A binder for this site has to solve two chemical problems at once: it must cover oily aromatic and aliphatic side chains, and it must accommodate loops whose polar backbone groups would otherwise be hydrogen-bonded to water. The target is a STAS/SEC14 domain-containing protein from an unclassified Methylophaga, possibly just one domain of it. All the structures and binding outcomes here are computed predictions, not measurements.

The target sequence: MAMLMNFEDEALIVFYISGVLAKDEFERSLVEAEPYLQRGEAKVLSLISDFLGVDSNADWSDSSFQQRNDELIEKMAIVCEPQWKEATAIFTLKGLRPFPIIHFTAENEAAARTWLLTDTP

The starting minibinder: MKEKIKEKWEEVEEIYNSADKSTKDELRKIVREYANEFVKEGFDDPDVKLKILEKLLEVIKEILK

Modelled complex:
């Protein structure tokens, strides 16, 4: 299983991502997160480890889920290996969303969680 | 190479941030339409990634004229 969703620390929507990300697992995890997004001001953490990329045979151009839920997100942190920083920034449309997305390296996961739980931007 | 990719993405961000709301929505749609090309050819390859970004910027600038 390449992607899992968990609600942690009574505040964080956390995605665990590894291996090759499949479109159906991506969509399932987003649907699973939806009840927590509906609370508004959502704080999202994507933990990416041992990443091998995304399924290149799938259609990744549909973003209807993000379009209907983006206004419910307050902050997003991406924890990933440095080699994936640019790809994940582009894939998530970093800077083109109504909320900030900040990248952290794996050794700085605690800083990512602290930033998400703090009321500063 | 990573620095050039960052600079091109920052250029996309600058255009986005200066646009009105309806243009912002159109820009996000355009960027998403490139997602499959990016995934198939550019996700792991810095040179291909830069080419896709350059093509994306050309399209964006044409729409904004």
């Amino acid at each position: 299983m390449a992607m899992l969703m968990n609600f942690e620390d009574e505040a964080l929507i956390v995605f665990y991502i590894s291996g090759v990300l499949a479109k159906d697992e991506f969509e399932r995890s987003l649907v699973e997160a939806e009840p927590y997004l509906q609370r508004g001001e959502a704080k999202v953490l994507s933990l990416i480890s041992d990443f091998l990329g995304v399924d290149s045979n799938a259609d990744w151009s549909d973003s209807s889920f993000q379009q209907r839920n983006d206004e419910l997100i307050e902050k997003m942190a991406i924890v990933c290996e440095p080699q994936w920083k640019e790809a994940t920034a582009i894939f998530t449309l970093k800077g083109l969303r109504p909320f900030p997305i900040i990248h952290f390296t794996a050794e700085n996961e605690a800083a990512a969680r602290t930033w998400l739980l703090t009321d500063t931007p | 190479m990573k620095e050039k990719i960052k600079e091109k993405w920052e250029e996309v961000e600058e255009i986005y941030n200066s646009a009105d709301k309806s243009t912002k929505d159109e820009l996000r749609k355009i960027v998403r339409e490139y997602a499959n090309e990016f995934v198939k050819e550019g996700f792991d390859d810095p040179d291909v990634k830069l080419k896709i970004l350059e093509k994306l910027l050309e399209v964006i600038k044409e729409i904004l004229k």

The binder has 65 residues and three helices. Helices 1 and 2 meet the target loop around L93 to L96, while helix 2 and the loop after it also reach the target's W60, W84 and F91. Each round makes substitutions in the template, meaning the best design so far, and is judged against it.

What happens when three aromatic residues change together, in Y16F/F38I/F43L? On helix 1, Y16 touches the target's L96 and hydrogen-bonds to its backbone. F38, on helix 2, rests on the target's A87 and I90, and the loop residue F43 sits among its F51, G53, W84, A87 and F91. The variant performs about the same in silico, so the template stays. F16 loses the hydrogen bond, I38 keeps only I90, and L43 only W84. New interactions elsewhere, including a salt bridge from the binder's K49 to the target's E86, may offset these losses.

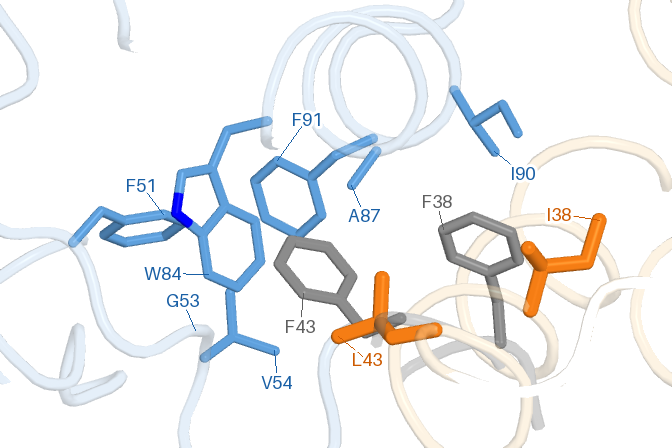
F43L and F38I near the target's W84, A87, I90 and F91, with old side chains gray, new ones orange and target residues blue. These views use one predicted model apiece and draw its polar contacts as dashes; some don't hold up in repeat predictions, and the text doesn't count them.

How does F43M fare on its own? It replaces the ring lying among the target's F51, W84 and F91 with a flexible, still hydrophobic chain. The design underperforms in silico and cannot be placed reliably on the target. Methionine may fit this aromatic pocket less well than a flat ring, although leucine was tolerated alongside other substitutions.

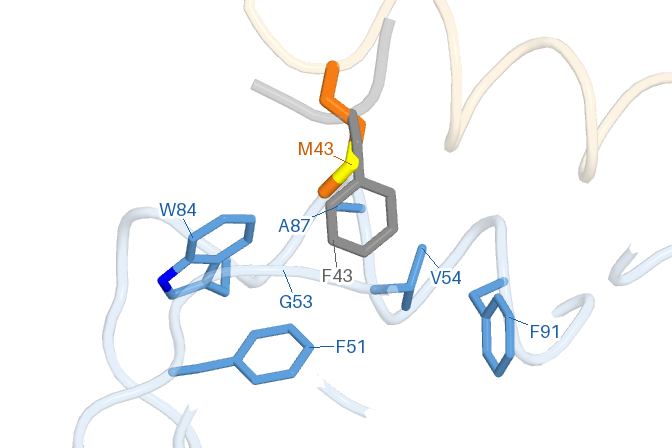
F43M with the target's F51, W84 and F91.

What about E33R/F43Y/K49H? This adds a hydroxyl to the same ring and alters two peripheral residues: E33 on helix 2 grazes the target's S61, and K49 on helix 3 its E86 and A87. The result is expected to be a weaker binder, again with an uncertain placement. Burying a hydroxyl in an oily pocket could be costly, but the three effects cannot be separated.

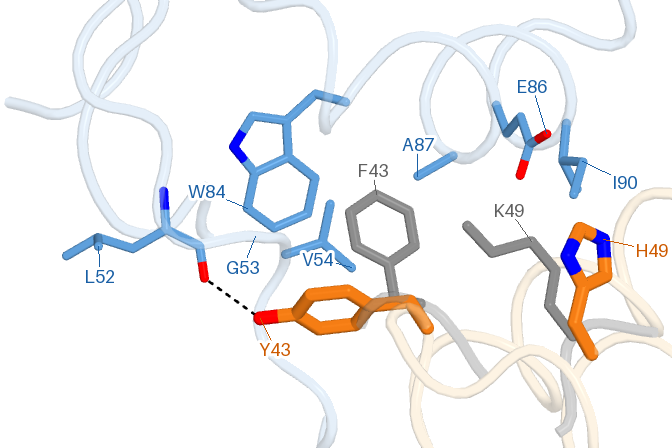
F43Y and K49H near the target's W84, E86 and A87.

What does removing a charge with R32Q do? R32, on helix 2, leans on the target's S63 and L93, close to the like charge of its R97. In silico, little changes, and the template is retained. Q32 instead touches the target's S61 and hydrogen-bonds to its Q66. Relief from repulsion and a new bond may roughly balance the lost packing.

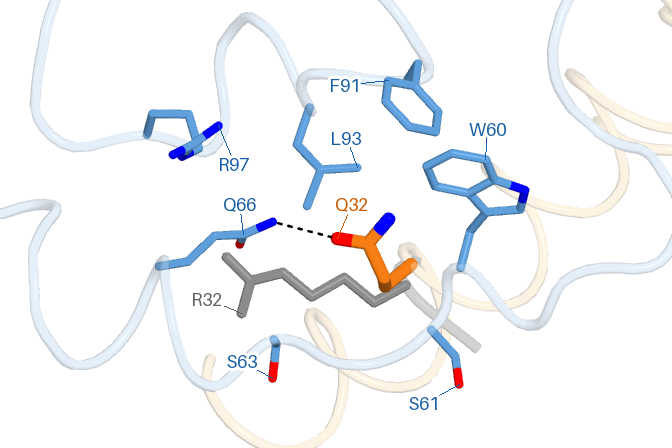
R32Q among the target's S61, S63, Q66, L93 and R97.

And the acid-to-amide swap E13Q? E13, on helix 1, lies against the target's G95. This design outperforms in silico and becomes the template. Q13 keeps that contact, reaches the target's L96 and hydrogen-bonds to the backbone of its K94. The likely explanation is that an amide can donate a hydrogen bond to a backbone carbonyl, which a charged glutamate cannot.

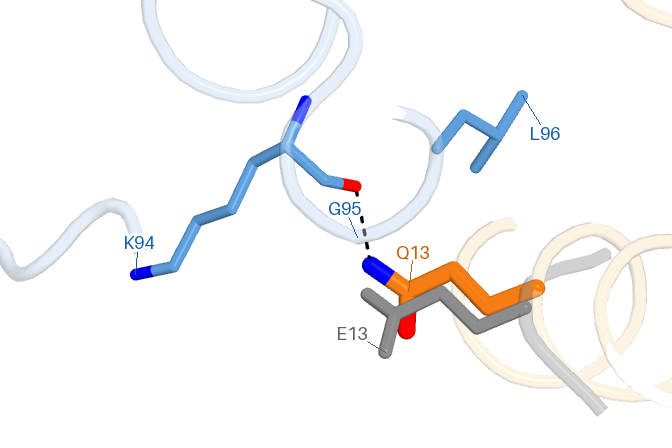
E13Q beside the target's K94, G95 and L96.

How does the binder respond to Y16L? The tyrosine both touches the target's L96 and bonds to its backbone. A much weaker binder is expected, and the prediction yields no dependable arrangement. Since phenylalanine was tolerated in the first round's combination, losing the ring may matter more than losing the hydroxyl.

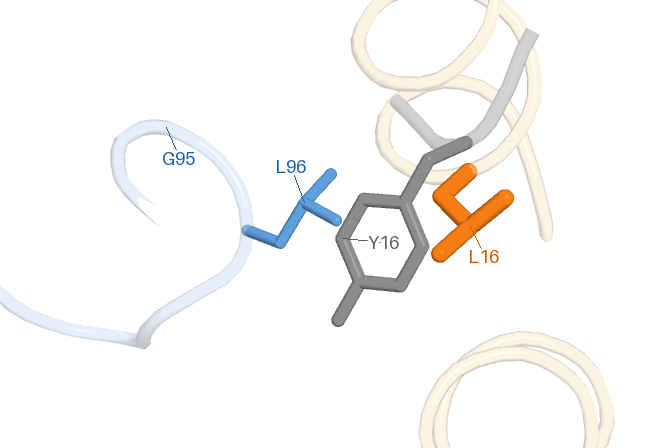
Y16L next to the target's G95 and L96.

What comes of K40Q, near the end of helix 2? K40 lies along the target's S56 and hydrogen-bonds to the backbone of its A58. The substitution underperforms in silico and is dropped. Q40 bonds to the backbones of both residues, while the binder's L53 loses touch with the target's I90. The contacts give no clear explanation, but they show that an extra hydrogen bond need not improve a design.

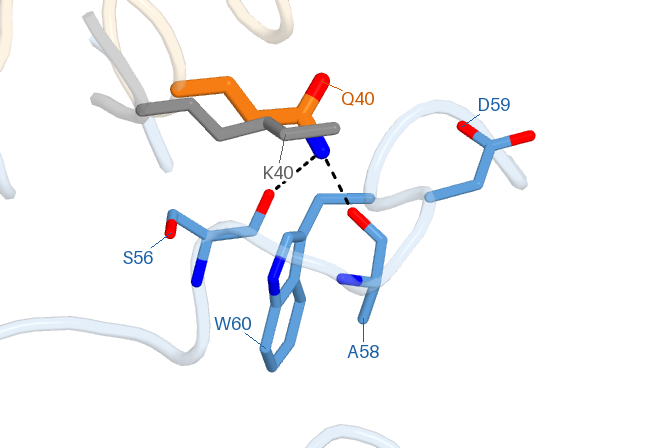
K40Q by the target's S56 and A58.

Where does A35P/K40G/F43Y lead? A35, within helix 2, touches the target's I90. K40 meets the target's S56 and A58, and F43 its F51, G53, W84 and A87. This variant underperforms by a wide margin in silico, with no trustworthy model of the complex. Proline and glycine both tend to destabilize helices, so helix 2 may suffer, though the tyrosine could also contribute.

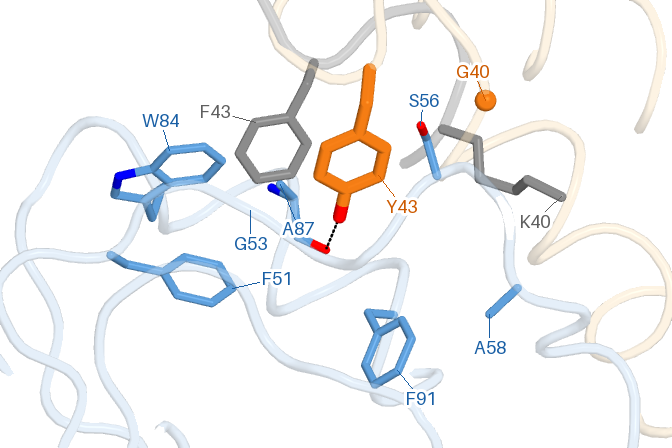
F43Y and K40G with the target's F51, S56, A58, W84 and F91.

What is the effect of K2H/V39I/K40H? At the start of helix 1, K2 rests against the target's E86. On helix 2, V39 touches the target's V54 and F91, and K40 its S56 and A58. Binding is expected to be weaker, so the template stands. Yet H2 hydrogen-bonds to the target's E86, I39 adds its S56 and W60, and H40 touches N57 and bonds to the S56 and A58 backbones. These contacts do not explain the decline, though every variant lacking K40 has lost ground.

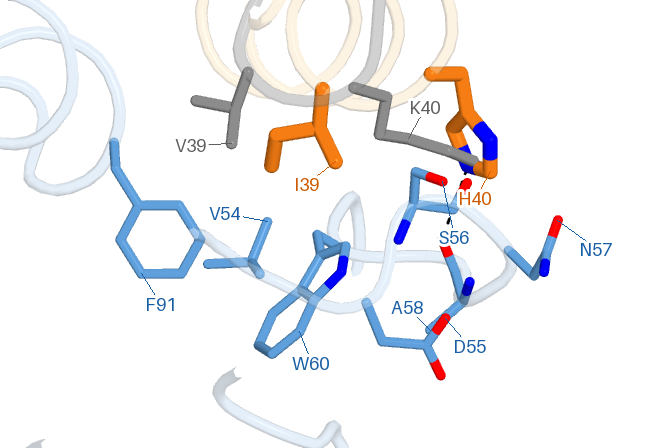
V39I and K40H near the target's V54, S56, N57, A58 and W60.

What happens with a longer side chain, in A35M? The alanine's methyl group touches the target's I90 from the middle of helix 2. The design is expected to be a far stronger binder and takes over as the template. M35 reaches the target's W60 and F91. Methionine suits a helix and can bend to fit against rings, so it probably fills hydrophobic space that alanine left empty.

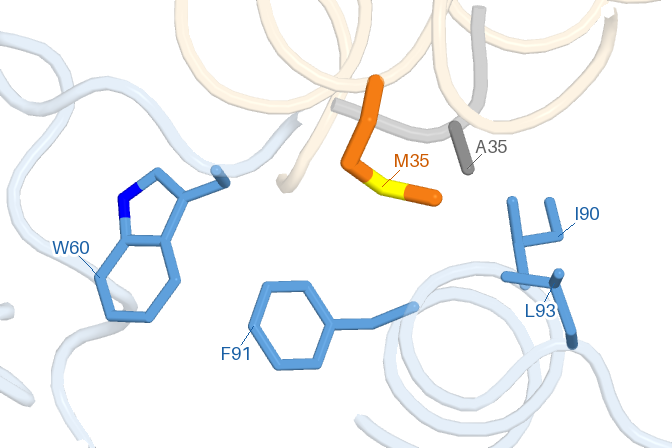
A35M among the target's W60, I90, F91 and L93.

How does K2R/Y16H/D25A compare? K2 touches the target's E86, Y16 holds its L96 by side chain and backbone, and D25 on helix 2 has no lasting contact. The combination outperforms in silico, and all three substitutions are carried forward. R2 forms a salt bridge with the target's E86 and a hydrogen bond to its P82 backbone. H16 preserves the tyrosine's interactions, A25 stays out of contact, and the binder's N17 now bonds to the target's G95 backbone. Arginine's multiple hydrogen-bond donors offer a plausible reason, but no single substitution can take the credit.

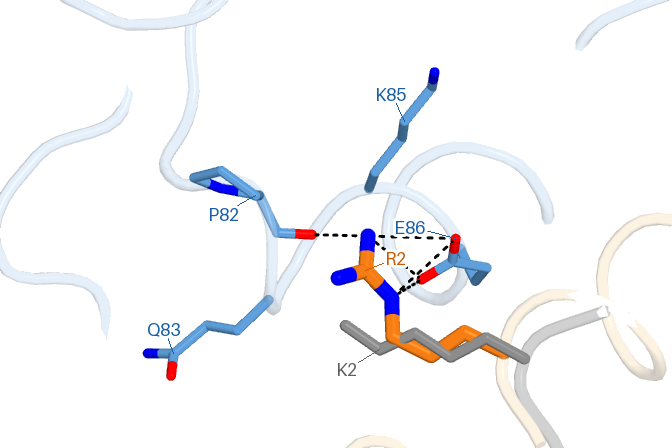
K2R with the target's P82 and E86.

What follows from trimming three side chains in V31A/R32Q/D44G? V31, on helix 2, touches the target's L93, R32 its S63 and L93, and the loop residue D44 its W84. The variant falls far behind, underperforming heavily in silico. A31 still meets the target's L93, but Q32 shifts toward its W60, S61 and S63, and G44 lets go of W84. The binder's R2 and N17 also lose their bonds to the target's backbone, suggesting that the disturbance spreads.

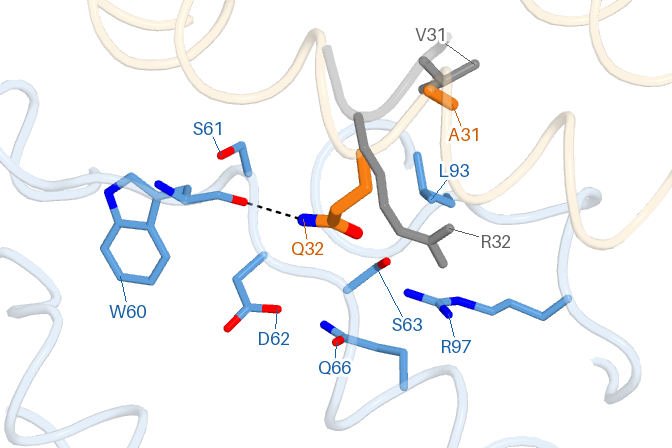
R32Q and V31A near the target's W60, S61, S63 and L93.

What does V31A do alone? It removes two methyl groups from a residue resting on the target's L93. This too is expected to be a much weaker binder. A31 only brushes the target's L93 and L96, and the same bonds from the binder's R2 and N17 disappear. Valine's bulk probably seats helix 2 against this loop, and its loss could account for much of the previous result.

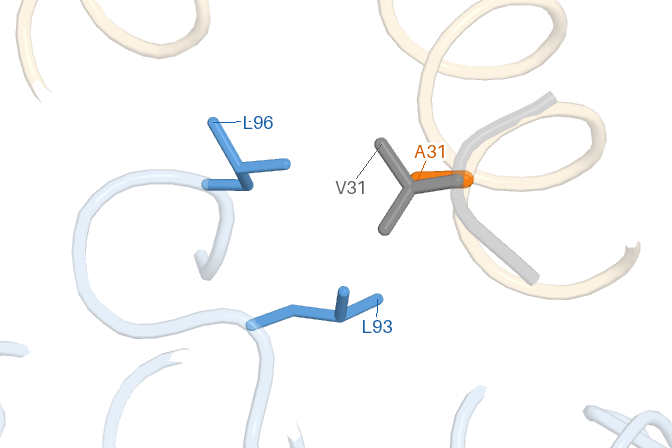
V31A beside the target's L93 and L96.

What about K6Q on helix 1? K6 makes no persistent contact with the target. The two designs are about level in silico, and the template keeps its lysine. Q6 just grazes the target's E86, so the position seems to contribute little with either residue.

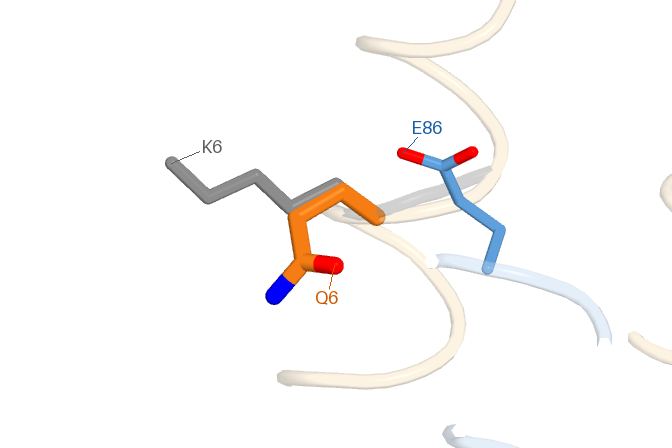
K6Q near the target's E86.

How does F38I behave without its first-round companions? The phenylalanine lies on the target's A87 and I90. Here the substitution outperforms in silico and joins the template. I38 touches only I90, but other binder residues gain: V31 meets the target's L96, M35 its I90, and K49 its A87. The smaller side chain may let its neighbors settle closer.

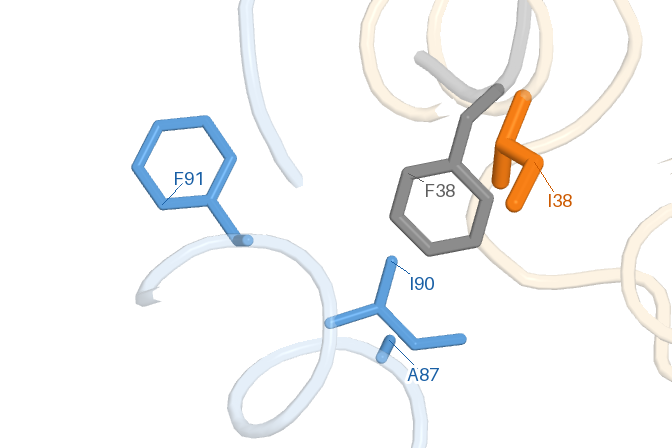
F38I with the target's A87, I90 and F91.

What results from N17D/K21P/P46F? N17, on helix 1, hydrogen-bonds to the target's G95 backbone, whereas K21 on helix 2 and P46 on helix 3 have no stable contacts. A weaker binder is expected, and the substitutions are discarded. D17 only skims G95, and the other two remain out of contact. Losing the amide donor is a plausible cause, although moving prolines could also affect the fold.

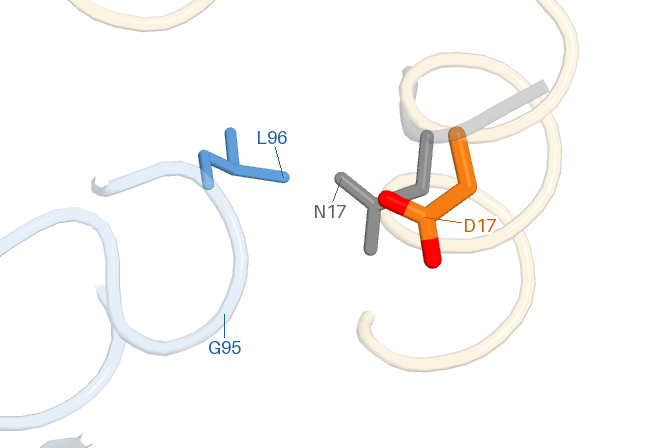
N17D by the target's G95 and L96.

How does R32Q fare in the current template? R32 now touches the target's S61, S63 and L93. This time the substitution underperforms in silico and is rejected. Q32 touches the target's S61 and bonds to its Q66 and the W60 backbone, but both it and the binder's R28 lose L93. Packing around that leucine may count for more now, since the same swap was neutral in the starting design.

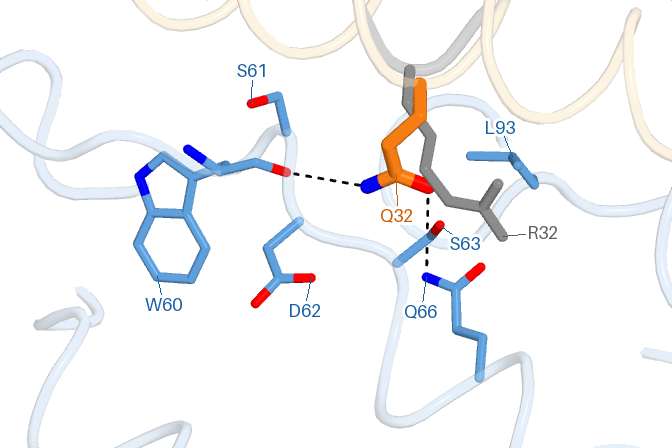
R32Q among the target's W60, S61, Q66 and L93.

The best design overall carries K2R/E13Q/Y16H/D25A/A35M/F38I. It has a confidently predicted interface and is expected to be a far stronger binder than the starting design.

Its sequence: MREKIKEKWEEVQEIHNSADKSTKAELRKIVREYMNEIVKEGFDDPDVKLKILEKLLEVIKEILK

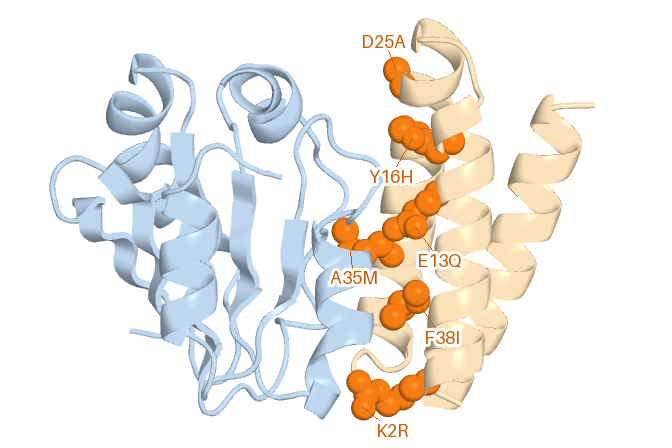
The final complex, with the target pale blue, the binder pale orange and side chains that differ from the start shown as orange spheres.

The predictions favor a well-fitted hydrophobic core. On the binder, that means valine at 31 against the target's L93 and L96, methionine at 35 against its W60, I90 and F91, isoleucine at 38 on its I90, and phenylalanine at 43 among its F51, W84 and F91. The binder's W9, never varied, also covers the target's I90, L93 and L96.

Around that core, they favor amides at binder positions 13 and 17 for the target's K94 and G95 backbone, and an aromatic ring at 16 beside its L96. Arginine at 32 and lysine at 40 are best kept, and arginine at 2 suits the target's E86, though it was tested only in combination. The predictions argue against alanine at 31, leucine at 16 and methionine at 43. With less certainty, they also disfavor tyrosine at 43, acids facing the target's K94 to L96 backbone, and proline or glycine within helix 2.